Biochemist: The target is a bacterial DUF2442 domain-containing protein: MDRATPLIRSVATPAHARVSIDASDGNRYEADLSSLSAVYCFPPDAAEWSRVSIDSDGLALVWASGFEVHVDQIIGLATRAEPIASRMVRS

The starting antibody Fv is: VH: EVQLVESGGGLIQPGGSLRLSCVVSGFSIRYVYMSWIRQAPGKGLEWVSVIKLRGTTFYADSVKGRFTISRDSSQNTLYLQMNSLRAEDTAVYYCARNSENGPAWGQGTLVTVSS VL: DIQMTQSPSPLSASVGDRVTITCQASQDIYKQLNWYQQKPGKAPKLLIHDASTLQAGVPSRFSGSGSGTDFTFTISSLQPEDIATYYCQQIFKLPLTFGGGTKVEIK

Structural biologist: All structures and outcomes here are computed predictions, untested by experiment.

Biochemist: The first trial is H:Y33G, numbering each chain sequentially, with H: for heavy, L: for light and no prefix for the target. This CDR-H1 tyrosine rests against V39 and Y40 and hydrogen-bonds to the E68 backbone. How would glycine fare?

Structural biologist: Likely on par with the start, which remains the running best. Glycine only grazes Y40, and H:N98 loses its bond to A38, but H:K52 now reaches Y40, perhaps compensating.

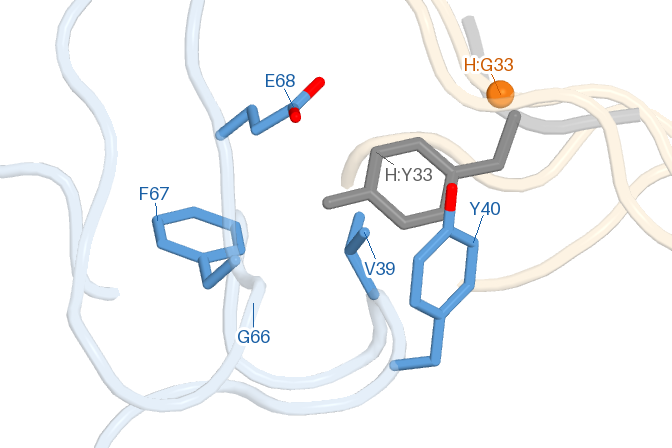
H:Y33G near V39, Y40 and E68, with the old side chain gray, the new orange and target residues blue. Here and below, any dashes link polar atoms that lie close in one sampled model; the description keeps to bonds found in a majority of the models.

Biochemist: In CDR-H3, H:N98 bonds to the A38 backbone and touches Y40, while H:G102 skims A38. What's the verdict on H:N98Q with H:G102D?

Structural biologist: Unfavourable, with far weaker predicted binding. Neither new residue can be placed reliably, so the contacts offer no explanation.

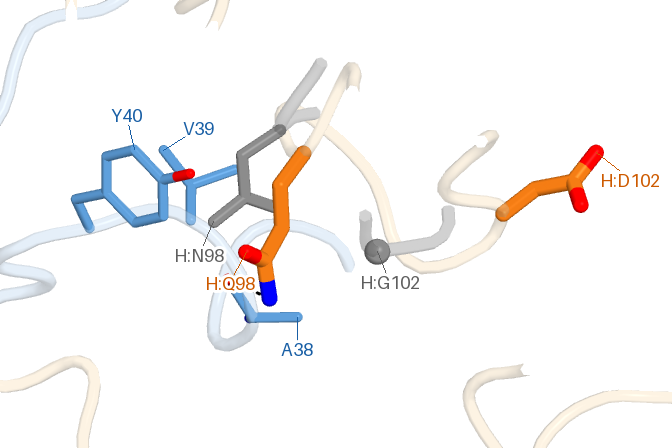
H:N98Q and H:G102D beside A38, V39 and Y40.

Biochemist: H:K52 in CDR-H2 bonds to the G66 backbone and touches E68; L:F92 in CDR-L3 meets P44. Is H:K52L with L:F92I likely to harm binding?

Structural biologist: No, it is likely beneficial, and becomes the running best. Leucine keeps E68 but loses the G66 bond, and isoleucine keeps P44. H:R54 gains V62, while H:N98 adds V39 and a Y40 backbone bond, so the pair may help other residues settle.

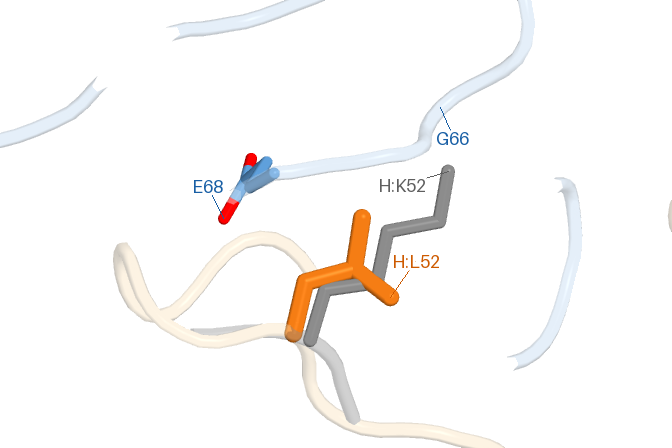
H:K52L beside G66 and E68.

Biochemist: With H:N98 now bonding to both the A38 and Y40 backbones, and L:I92 against P44, how would H:N98H plus L:I92A fare?

Structural biologist: Likely far worse than the running best. Histidine merely brushes V39, alanine brushes C41, and H:Y31 loses H70 and D72. Giving up both bonds and packing probably loosens the fit.

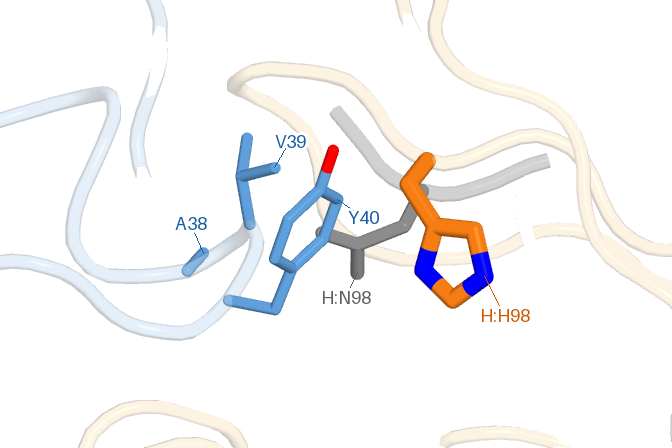
H:N98H near A38, V39 and Y40.

Biochemist: L:I91 lies against A38 and Y40 and shares a backbone hydrogen bond with C41; L:I92 touches P44. What's the verdict on L:I91K with L:I92F?

Structural biologist: Unfavourable: modelled binding weakens. Those contacts survive, and lysine adds bonds to the S37 and A38 backbones. Burying its charge may cost more than they repay, though the restored phenylalanine could also contribute.

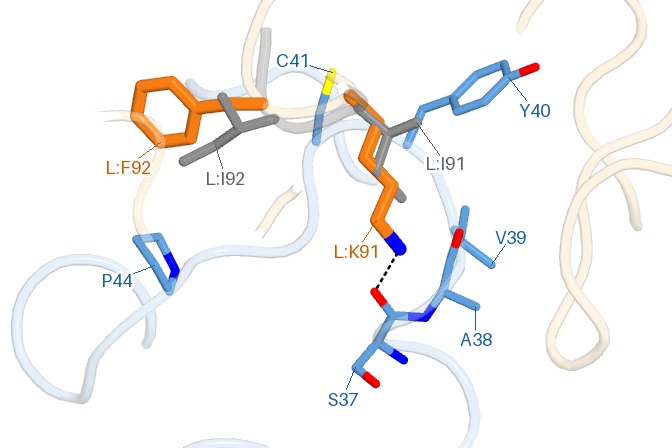
L:I91K and L:I92F with S37 through C41 and P44.

Biochemist: Further along CDR-L3, L:L94 touches C41. Is L:L94Y likely to be harmful?

Structural biologist: No, likely beneficial, and it joins the running best. Tyrosine keeps C41 and also reaches Y40, so its larger ring plausibly adds enough packing to outweigh a lost bond between H:Y33 and the G66 backbone.

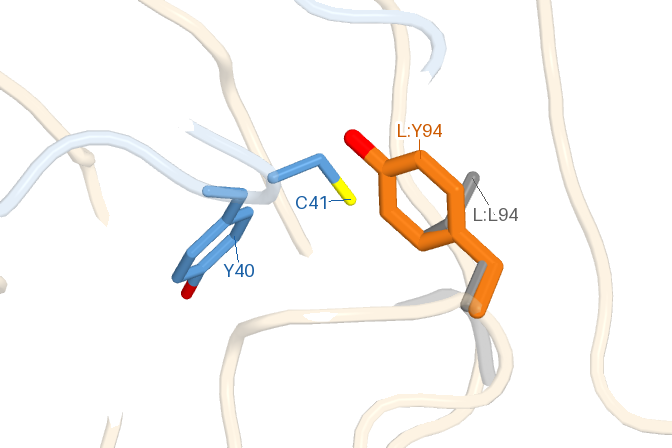
L:L94Y beside Y40 and C41.

Biochemist: H:Y33 contacts V39, Y40 and E68. H:L53 in CDR-H2 lies along E68, V69 and H70, its backbone bonding to E68. How would H:Y33V with H:L53N fare?

Structural biologist: Likely worse than the running best. Valine retains only Y40. Asparagine adds a bond to E68 but abandons V69 and H70, and H:V50 loses Y40. Reduced nonpolar packing is a plausible cause, though neither replacement is isolated.

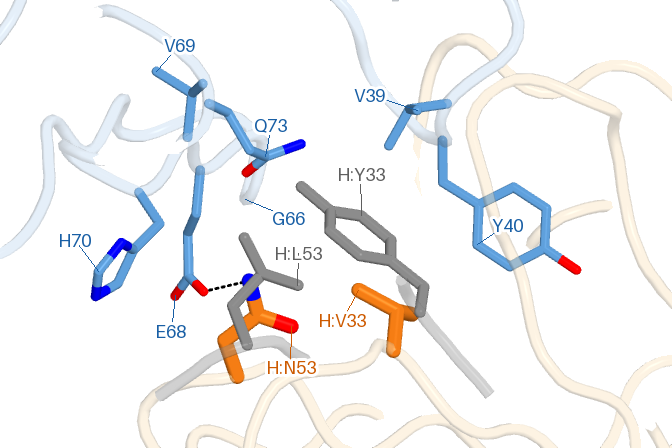
H:Y33V and H:L53N near V39, Y40 and E68 through H70.

Biochemist: What's the verdict on H:Y33R with L:D50S? They replace that same tyrosine and a CDR-L2 aspartate that hydrogen-bonds to S37.

Structural biologist: Unfavourable, with weaker binding expected. Arginine holds only V39, and serine loses S37, scarcely reaching A38. H:V50 also leaves Y40, so poorer coverage of that ring may matter.

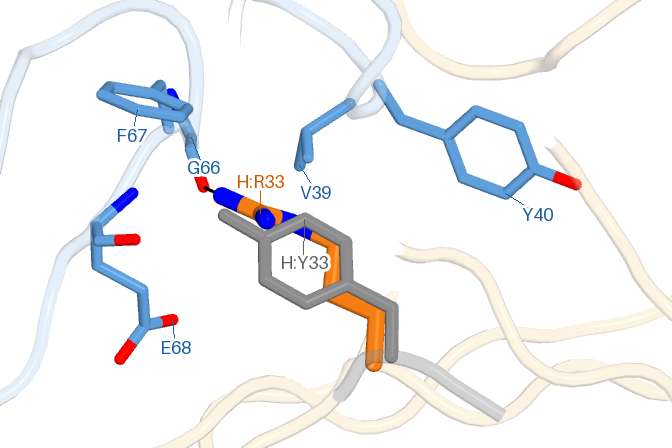
H:Y33R near V39, Y40 and E68.

Biochemist: Framework residue L:H49 sits against A38, and L:I92 against P44. Is H49Y on that light chain, together with L:I92L, likely to hurt?

Structural biologist: Yes, L:H49Y with L:I92L is likely harmful. Both keep their partners, and only H:R54's contact with A60 disappears, which leaves the cause unclear.

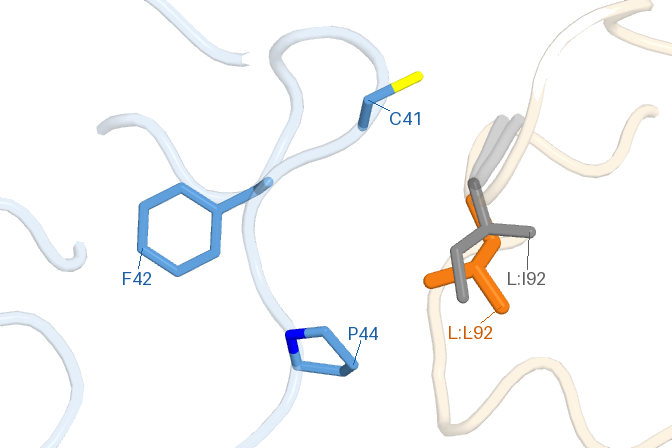
L:I92L beside C41, F42 and P44.

Biochemist: H:E100 in CDR-H3 bonds to S35 and touches L36. Were the binder to carry H:E100Y, how would it fare?

Structural biologist: Likely far worse than the running best. Tyrosine finds no lasting contact, and H:R54 loses packing against D55 and A60. A bulky ring apparently cannot stand in for the flexible, hydrogen-bonding glutamate.

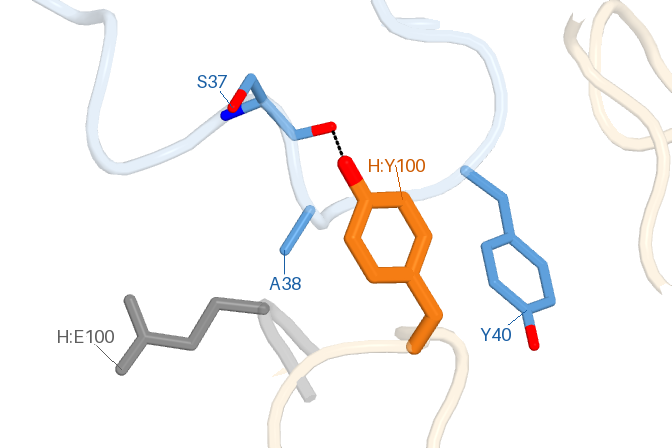
H:E100Y near S37, A38 and Y40, with the old binder laid onto the new pose.

Biochemist: What's the verdict on H:N98Y alone, given the asparagine's two bonds to the target backbone?

Structural biologist: Unfavourable: predicted binding falls sharply. Tyrosine nestles against A38, V39 and Y40 but makes neither bond. This suggests that packing cannot substitute for a small, well-placed amide here.

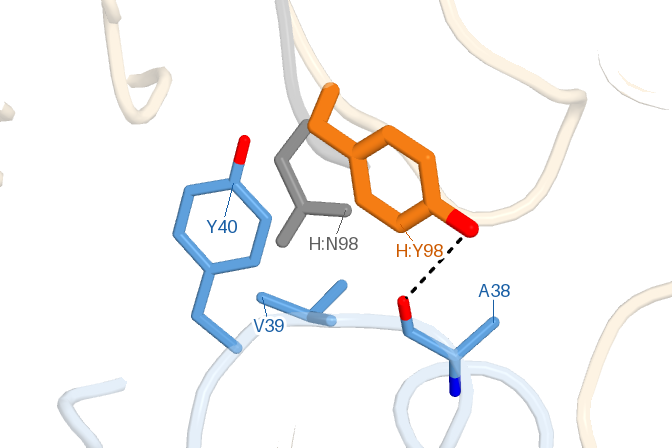
H:N98Y beside A38, V39 and Y40.

Biochemist: Is H:N98H with L:I91T likely to be harmful? That changes the same asparagine and the isoleucine lying against A38 and Y40.

Structural biologist: Yes, likely harmful. Histidine touches and bonds to Y40 but lacks the two backbone bonds. Threonine keeps Y40 and the C41 bond while losing A38. Either loss could be responsible.

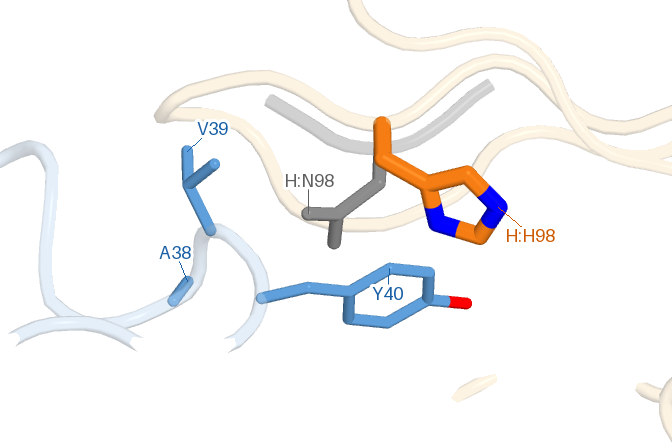
H:N98H with A38, V39 and Y40.

Biochemist: L:Y30 in CDR-L1 leans on P44 and bonds to D45. How would L:Y30W fare?

Structural biologist: Likely on par with the running best, so tyrosine stays. Tryptophan keeps P44 without the D45 bond, suggesting that an aromatic face against the proline is enough.

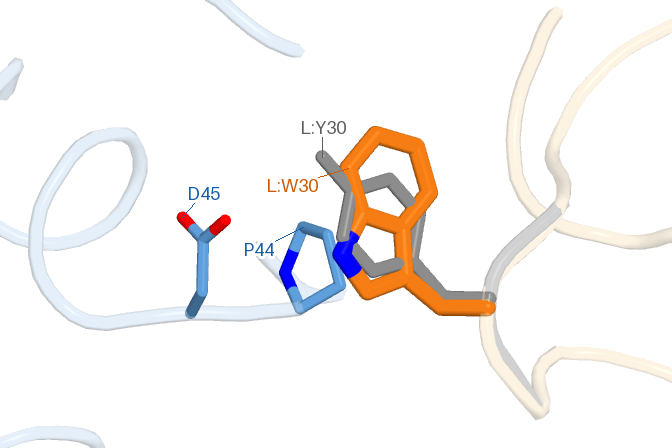
L:Y30W beside P44 and D45.

Biochemist: What's the verdict on H:Y33R by itself, where tyrosine meets V39, Y40 and the E68 backbone?

Structural biologist: Unfavourable, with weaker computed binding. Arginine keeps V39 and the E68 bond, but both it and H:V50 lack Y40, and H:R54 sheds some packing. Since glycine is tolerated in the starting design, the trouble may be a long, charged side chain disturbing its neighbours more than the missing ring.

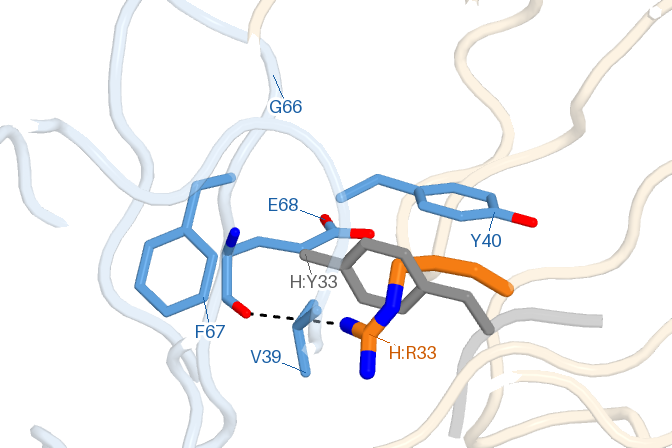
H:Y33R with V39, Y40 and G66 through E68.

Biochemist: H:S35 in CDR-H1 only grazes Y40, and H:S99 in CDR-H3 skims A38 and V39. Is H:S35D with H:S99D likely to harm binding?

Structural biologist: No, likely beneficial, and both enter the running best. H:D35 presses against Y40 and hydrogen-bonds to it, H:P103 also reaches Y40, and H:D99 still makes little contact. A carboxylate accepting a bond from the tyrosine hydroxyl could explain the gain, but this trial cannot separate the replacements.

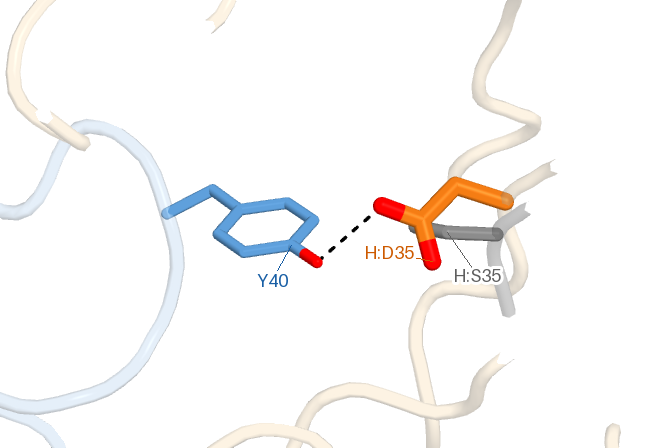
H:S35D beside Y40.

Biochemist: H:Y31 in CDR-H1 rests on H70, and L:Y94 on Y40 and C41. How would H:Y31F with L:Y94W fare?

Structural biologist: Likely worse than the running best. Both rings keep their partners, but H:V50 loses Y40. Tryptophan may crowd that site, although the missing H:Y31 hydroxyl could matter too.

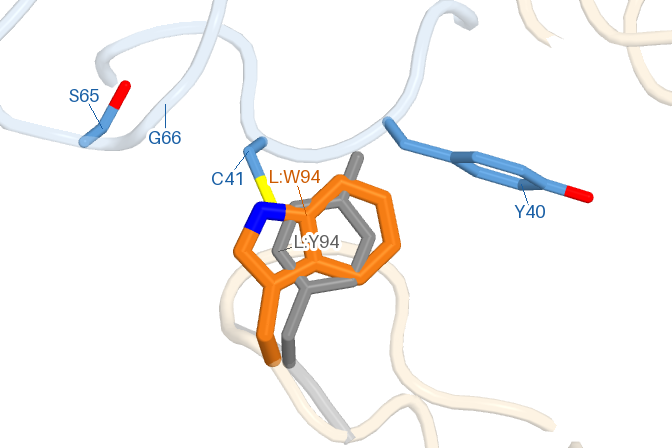
L:Y94W near Y40, C41, S65 and G66.

Biochemist: H:D35 bonds to Y40, and H:N98 to the A38 and Y40 backbones. What's the verdict on H:D35S with H:N98S?

Structural biologist: Unfavourable: binding is predicted to weaken. H:S35 hardly reaches Y40, H:S98 touches it without bonding, and H:P103 loses it. The serines are probably too short to sustain this network.

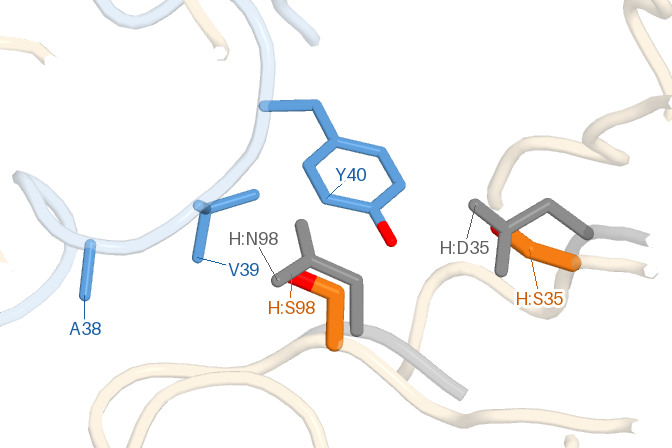
H:D35S and H:N98S near A38, V39 and Y40.

Biochemist: Which design is best overall?

Structural biologist: The one carrying H:S35D, H:K52L, H:S99D, L:F92I and L:L94Y. It has a confidently modelled interface and is predicted to bind far better than the start: VH: EVQLVESGGGLIQPGGSLRLSCVVSGFSIRYVYMDWIRQAPGKGLEWVSVILLRGTTFYADSVKGRFTISRDSSQNTLYLQMNSLRAEDTAVYYCARNDENGPAWGQGTLVTVSS VL: DIQMTQSPSPLSASVGDRVTITCQASQDIYKQLNWYQQKPGKAPKLLIHDASTLQAGVPSRFSGSGSGTDFTFTISSLQPEDIATYYCQQIIKYPLTFGGGTKVEIK

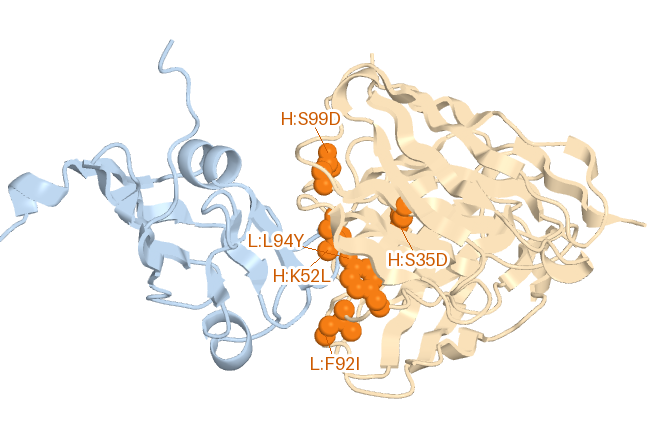
The final complex, with the target pale blue, the binder pale orange and side chains that differ from the start as orange spheres.

Biochemist: So what does this target want from a binder?

Structural biologist: The predictions favour enclosing Y40 while hydrogen-bonding to its loop. That means nonpolar packing from H:V50, L:I91 and L:L96, a ring at L:Y94, a compact amide at H:N98 for the backbone, and probably an acceptor at H:D35, whose gain comes paired with H:D99. Nearby, they favour keeping H:E100 by L36, L:D50 at S37, and L:I92 plus an aromatic such as L:Y30 against P44. Along the E68 to H70 strand, the favoured design uses nonpolar H:L52 and H:L53, with H:R54 forming a salt bridge to E68.

They argue most strongly against tyrosine in place of H:N98 or H:E100, and every trial replacing H:N98 fares worse. Arginine in place of H:Y33 is also disfavoured, as are polar replacements for L:I91 or H:L53, though those two are judged only in pairs.